Biochemist: The target is small ribosomal subunit protein eS4: MSDHLKRITAPRSWNVGRKSHFWATKPAPGPHSLEGSVPLVMVLRDYLQVCDNAREARRVLADGKVQVDQHVVRDPKRSVGLMDVVSLPAAKSNFRCLLDHRGRLHFSEIKATEAKWKLLRVEGKTTVRGGKTQLNLHDGSNLLSEEAVATGDVLQVALPGRKIKKVLKFDKGSPALVTGGAHVGTIAPLKEALVTRSPRPNIVYFTEFETLKQYAFVVGVKKALVAEVAT

The starting nanobody, numbered sequentially like the target, is: EVQLLESGGGLVQPGGSLRLSCAASGFDFSGPYMSWVRQAPGKGPEWVSGINLVTEKLYYADSVKGRFTISRDNSKNTLYLQMNSLRAEDTAVYYCAREERRGRYFYIDYRGQGTLVTVSS

This is the structural model for those sequences.
Amino acid sequence: MSDHLKRITAPRSWNVGRKSHFWATKPAPGPHSLEGSVPLVMVLRDYLQVCDNAREARRVLADGKVQVDQHVVRDPKRSVGLMDVVSLPAAKSNFRCLLDHRGRLHFSEIKATEAKWKLLRVEGKTTVRGGKTQLNLHDGSNLLSEEAVATGDVLQVALPGRKIKKVLKFDKGSPALVTGGAHVGTIAPLKEALVTRSPRPNIVYFTEFETLKQYAFVVGVKKALVAEVAT
Amino acid sequence: EVQLLESGGGLVQPGGSLRLSCAASGFDFSGPYMSWVRQAPGKGPEWVSGINLVTEKLYYADSVKGRFTISRDNSKNTLYLQMNSLRAEDTAVYYCAREERRGRYFYIDYRGQGTLVTVSS
Repeated sequence: MSDHLKRITAPRSWNVGRKSHFWATKPAPGPHSLEGSVPLVMVLRDYLQVCDNAREARRVLADGKVQVDQHVVRDPKRSVGLMDVVSLPAAKSNFRCLLDHRGRLHFSEIKATEAKWKLLRVEGKTTVRGGKTQLNLHDGSNLLSEEAVATGDVLQVALPGRKIKKVLKFDKGSPALVTGGAHVGTIAPLKEALVTRSPRPNIVYFTEFETLKQYAFVVGVKKALVAEVAT
Repeated sequence: EVQLLESGGGLVQPGGSLRLSCAASGFDFSGPYMSWVRQAPGKGPEWVSGINLVTEKLYYADSVKGRFTISRDNSKNTLYLQMNSLRAEDTAVYYCAREERRGRYFYIDYRGQGTLVTVSS
């Protein structure tokens, strides 16, 4: 928000509020949504609270009023997870799915310019025909790449076409979002990675804590491209 | 940056009509809920009408049902309040506002500077 006086924030005494027309049943985000995904109908009703019930959410979706990653999505069962972008063009609203400090999915409002890209962590690589590399990404999608990309690197891709804009290397100093464990939701610069032979998991170190490498999601080069969710 | 600017107020006789406008600018972060709120001299604020920009549902306070109509021009990012059959009790400063929903309640987070409507003989 701007610290300029161009904007008039309503005083707290203006809480003249109107009640919703139904008993608000806030579904508890269960532990199962900590690192997973939720159906888009739940995002509209329970996370963004644009809709009062599932029927209304299904109608909004059927009318083509919701986009995920800059594509219109009409399927109420479409999975939405970490780094996905949900847009409501009629309200000029855009959201990025992140994690709070409890490990729950959180939809943070973002600018329209930020809604035109997303971050995709490289989880694996497969050689395909012609000697090209297929990158297997954290959201279950795949991209062909001619660039030198290692597992653990993150791609910033343009939406909707998914053209690679930048490779965010898994390097010392890179800001990373912690996606699991005791420090979930934290964004901090990487310090060091301990690679073990097997079967022990790889460890990464931050200034004040350590976590599994699988929980370190790089979100920038020097400056994070996404904001830490407030407590 | 959210900026709301109301216009269209003035002096009108009982039974008359006015149309208020609210221009919204600088929005990358509009929410789905917009409303009109009014404040009569010496009184607290009163919620008048609201719209959900995604579902297109319209809401009215009982005191204005059948007389006022909220609408939106999608192409101009403008919210309107058509006020018909005006009464002296409708005299107030009218504000355009963005609402935030938290559970079953709606809160106003931003409003404009307001436009004065005076209904008098």

Structural biologist: The structures and binding outcomes here are all computer predictions, not measurements.

Biochemist: Take E56W with R104Y. Binder E56, in CDR2, forms a salt bridge with target K65, while R104, in CDR3, grazes target R18 and S20. Which is predicted to bind more tightly, this variant or our starting baseline?

Structural biologist: The baseline. Y104 gains a backbone hydrogen bond with target S20, but W56 only brushes K65, and framework R72 loses its hydrogen bond to target A90. Losing the charge pair is a plausible cause, though the changes aren't separated.

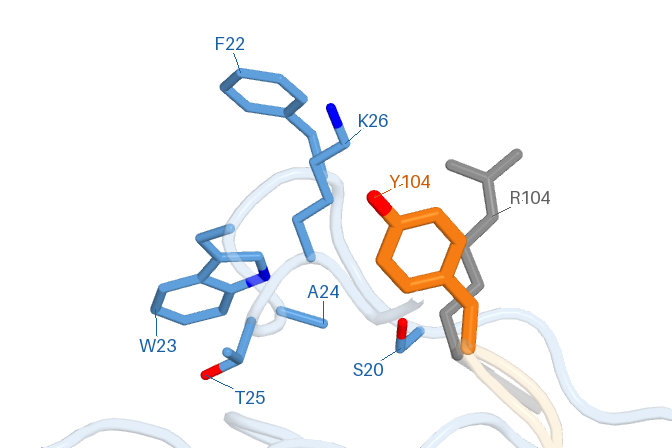
R104Y near target S20, F22 and W23, with the old side chain gray, the new one orange and target residues blue. Throughout, dashed lines are the polar contacts of just the one model drawn; only those that persist from model to model count as bonds in the text.

Biochemist: Does R104S alone, replacing that lightly touching arginine, undermine the baseline?

Structural biologist: No, it is predicted to keep pace. The pose shifts, S104 bonds backbone to backbone with target S20, and binder R101 and I108 gain contacts with target Q49 and W14, respectively. The long side chain at 104 seems dispensable.

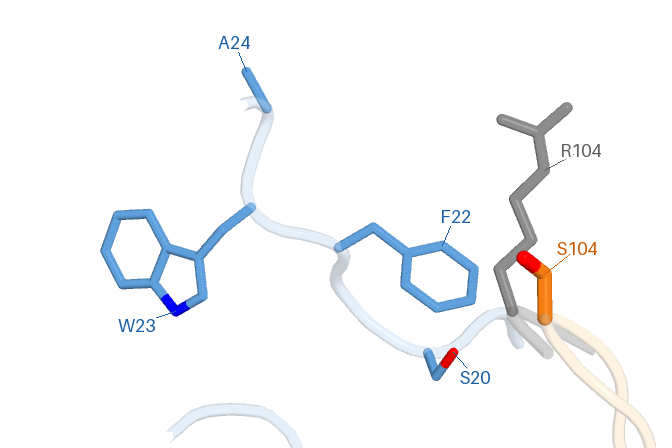
R104S beside target S20, F22, W23 and A24.

Biochemist: E56Q with R101V replaces the binder's salt bridge partners for target K65 and D52. Is that a downgrade?

Structural biologist: Yes, a predicted downgrade. Q56 and CDR3's V101 barely reach the target. The shifted binder picks up target R7 and T9 but loses CDR1 contacts. Both variants lacking binder E56 fare worse, which suggests its charge matters, although neither isolates it.

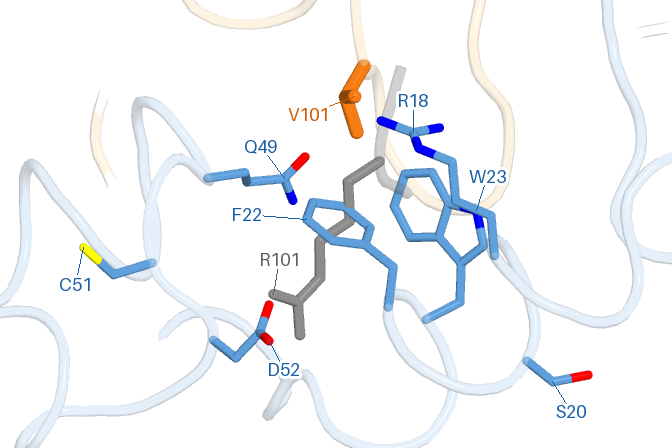
R101V with target R18, Q49 and D52.

Biochemist: Now S30M with D109L. In CDR1, S30 skims target A91, K92, S93 and E109; in CDR3, D109 has no stable contact. Which has the tighter predicted binding, variant or baseline?

Structural biologist: The variant, which becomes the baseline. The pose shifts, yet M30 only grazes target S93 and E109, L109 finds no steady partner, and binder K57 loses its salt bridge to target D52. The contacts don't explain the gain.

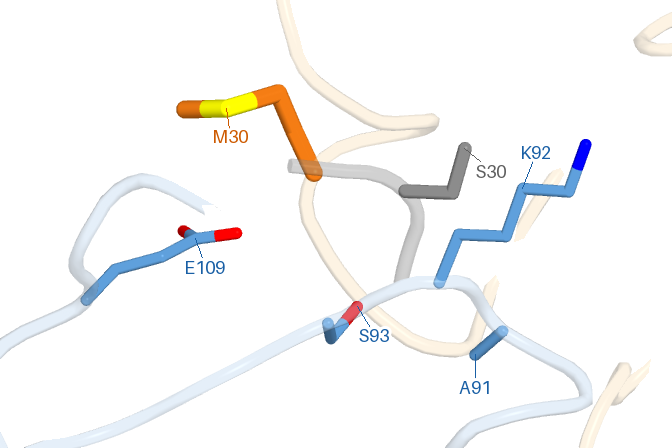
S30M among target A91, K92, S93 and E109.

Biochemist: Binder Y105, in CDR3, has no lasting contact. Does Y105E weaken the new baseline?

Structural biologist: No, predicted binding holds level, so the baseline stays. E105 packs against target K19 and forms a salt bridge with it, and binder K57 regains target D52. The cost of pulling charges out of water may offset their pairing.

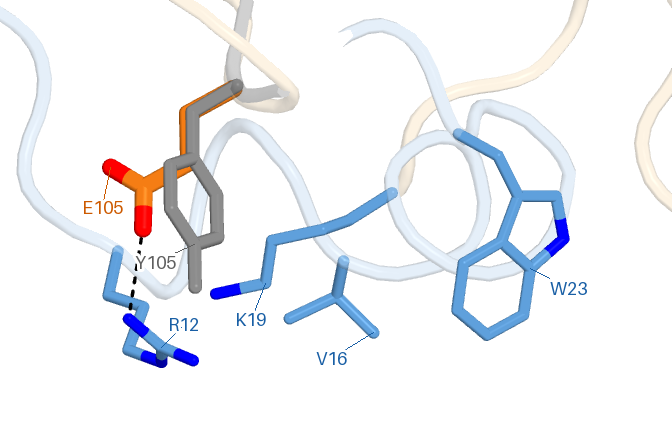
Y105E with target R12, V16, K19 and W23.

Biochemist: In CDR1, M30 brushes target S93 and E109, and P32 rests against target V50. Should M30F with P32V count as a downgrade?

Structural biologist: No, a predicted upgrade, and both changes carry forward. V32 still packs against V50, while F30 lightly touches target A91 and S93. In the shifted pose, binder K57 regains target D52 and binder T55 loses its packing against target E56. Replacing proline may let the loop settle better, but either change could be responsible.

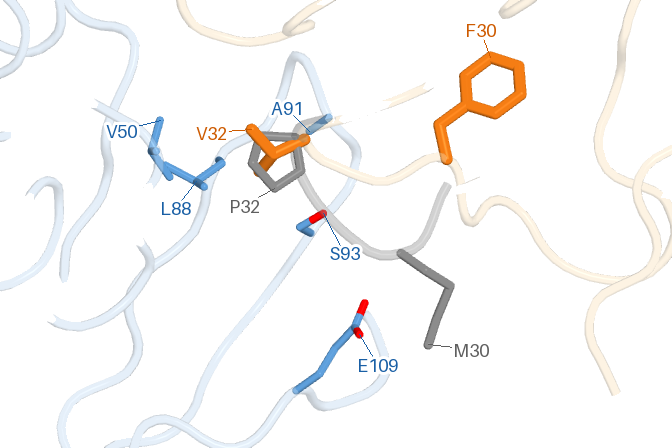
P32V and M30F near target V50, L88, A91, S93 and E109.

Biochemist: Binder Y105 still lacks a steady partner. Comparing Y105E with this baseline, which is expected to bind better?

Structural biologist: Neither; they look equivalent, and tyrosine stays. The pose shifts, and this time E105 makes no stable contact. With or without a salt bridge, glutamate brings no evident benefit.

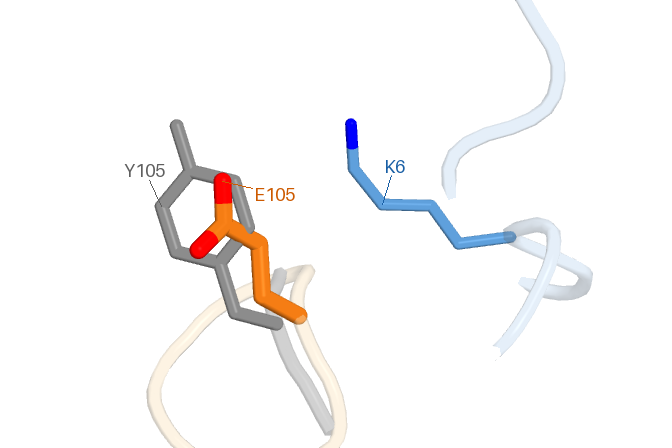
Y105E near target K6, with the old binder laid onto the new pose.

Biochemist: What about L53Y with Y105F? L53, in CDR2, sits against target A91, and Y105 remains unengaged. Does the pair undermine the baseline?

Structural biologist: Yes, severely in the prediction. No reliable pose emerges, so there are no contacts to interpret. Tyrosine may be too bulky where leucine meets the small alanine, though Y105F could contribute.

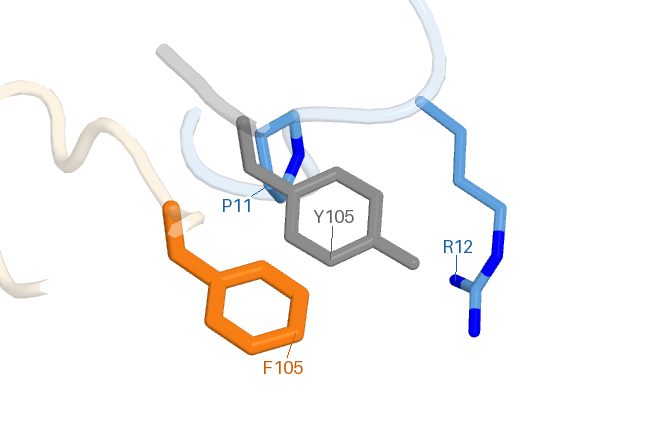
Y105F with target P11 and R12.

Biochemist: Binder D28, in CDR1, grazes target K92, while K57, in CDR2, forms salt bridges with target D52 and E56. Is D28Y with K57H a step down?

Structural biologist: Yes, a large predicted drop. Y28 packs against K92, and H57 hydrogen-bonds to target E56, but a mostly neutral histidine is a poor substitute for lysine between acids. As the pose shifts, binder R98 and E99 also lose salt bridges to target E109 and R18. The combined losses probably outweigh the new CDR1 contacts.

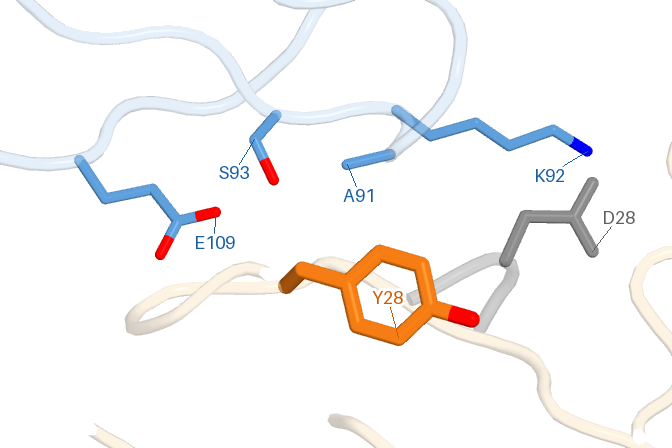
D28Y near target A91, K92, S93 and E109, with the old binder laid onto the new pose.

Biochemist: T55, in CDR2, lightly touches target V50, C51, E56 and V60. Which is modelled as the tighter binder, T55I or the baseline?

Structural biologist: The baseline. I55 packs against V60 and binder F27 reaches target K111, but the pose moves and binder K57 loses target D52. Threonine's smaller size or its hydroxyl may suit this partly polar spot better.

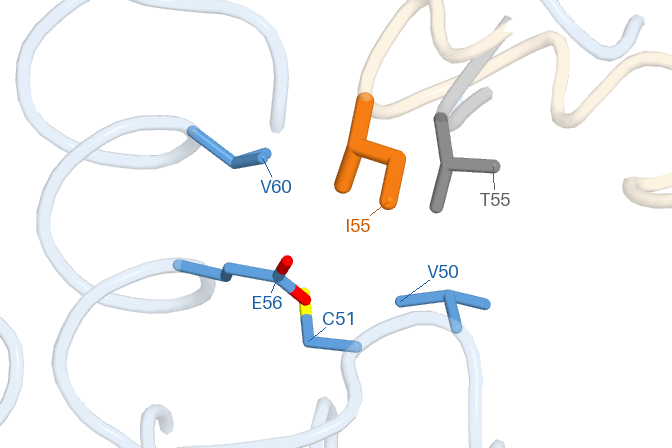
T55I among target V50, C51, E56 and V60.

Biochemist: G31, in CDR1, just skims target A91 and S93. Does G31Y erode what the baseline does well?

Structural biologist: Yes, predicted binding weakens. Y31 finds packing against target F95, and the pose shifts. Glycine may permit a close approach or a backbone shape that tyrosine cannot.

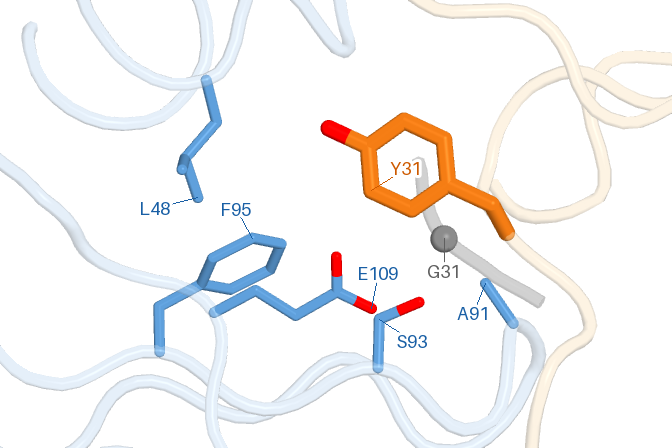
G31Y with target A91, S93 and F95.

Biochemist: Consider T55Q with R98A. Binder T55 has those light contacts around target V50 and V60, and R98, in CDR3, pairs with target E109. Is this a downgrade?

Structural biologist: Yes, a steep one by prediction, with no dependable pose. Alanine cannot keep that salt bridge, and glutamine may crowd position 55, but their effects can't be told apart.

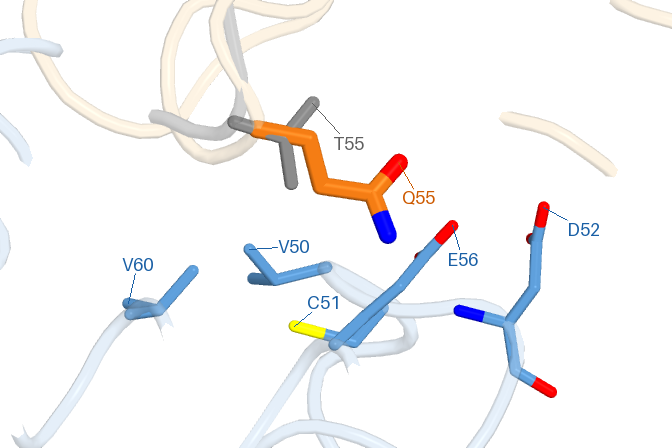
T55Q near target V50, D52, E56 and V60, with the variant laid onto the earlier design's pose.

Biochemist: T55F with Y107I replaces the same lightly touching threonine and a CDR3 tyrosine that brushes target A10. Does the variant or the baseline bind more tightly?

Structural biologist: The baseline, by a wide predicted margin; the variant cannot be placed with confidence. Every larger residue tried at 55 accompanies a loss, which suggests limited room, although only T55I is tested alone.

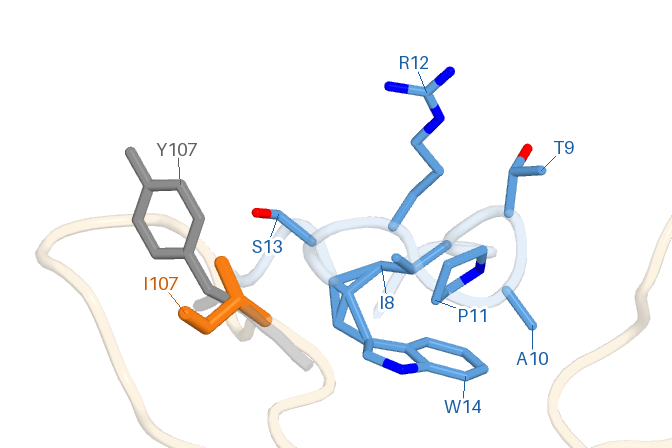
Y107I beside target T9, A10, P11 and W14.

Biochemist: E100, in CDR3, barely reaches target L5. Does reversing its charge with E100R undermine the baseline?

Structural biologist: No, it is predicted to build on it, and the change is kept. R100 forms a salt bridge with target E109, which binder R98 gives up. In the shifted pose, binder D28 packs against target K111 and binder F29 engages target K92 and S93, while binder Y33 and N77 lose contacts with target V50 and K92. Arginine probably suits this acidic partner and may help reseat CDR1.

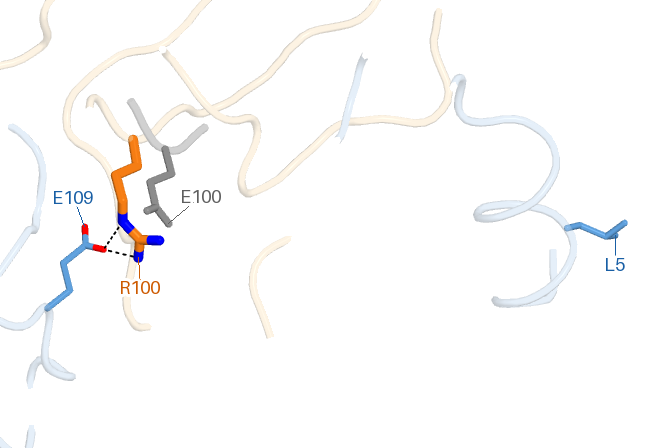
E100R with target L5 and E109.

Biochemist: Which design comes out best overall?

Structural biologist: The one carrying S30F, P32V, E100R and D109L. It has a confidently modelled interface and is predicted to bind far better than the start: EVQLLESGGGLVQPGGSLRLSCAASGFDFFGVYMSWVRQAPGKGPEWVSGINLVTEKLYYADSVKGRFTISRDNSKNTLYLQMNSLRAEDTAVYYCARERRRGRYFYILYRGQGTLVTVSS

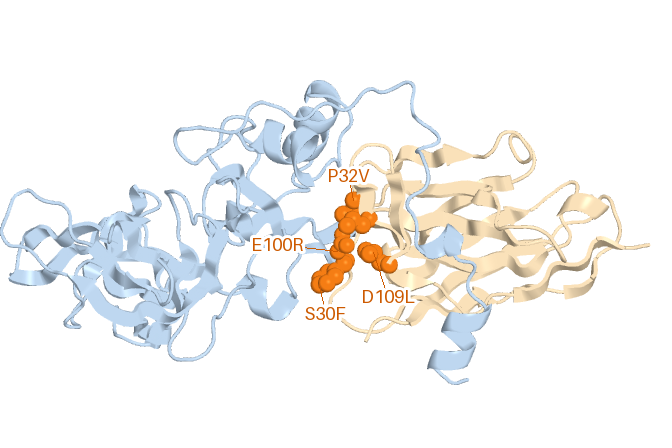
The whole final complex, with the target pale blue, the binder pale orange and side chains that differ from the start as orange spheres.

Biochemist: So what does this target want from a binder?

Structural biologist: The predictions favor matched charges around compact hydrophobic packing. Binder E56 and E99 pair with target K65 and R18, binder K57 and R101 with target D52, and binder R100 with target E109. Of these, only R100 has its benefit shown by a single change.

For packing, they favor modest aliphatic side chains at binder 32, 53 and 54, against the target patch of V50, V60, L88 and A91. In the final model, binder F30 lies against target E109 and I110, CDR3's aromatic residues 105 to 107 follow the target loop from V16 to S20, and binder I108 joins framework residues around target W14.

Serine at binder 104 and glutamate at 105 look tolerated on earlier baselines, but add nothing. The predictions disfavor enlarging binder G31 or T55 and, on the less certain evidence of paired changes, enlarging L53 or removing the charges at 56, 57, 98 and 101. Extra packing alone does not ensure better predicted binding when the rest of the interface shifts.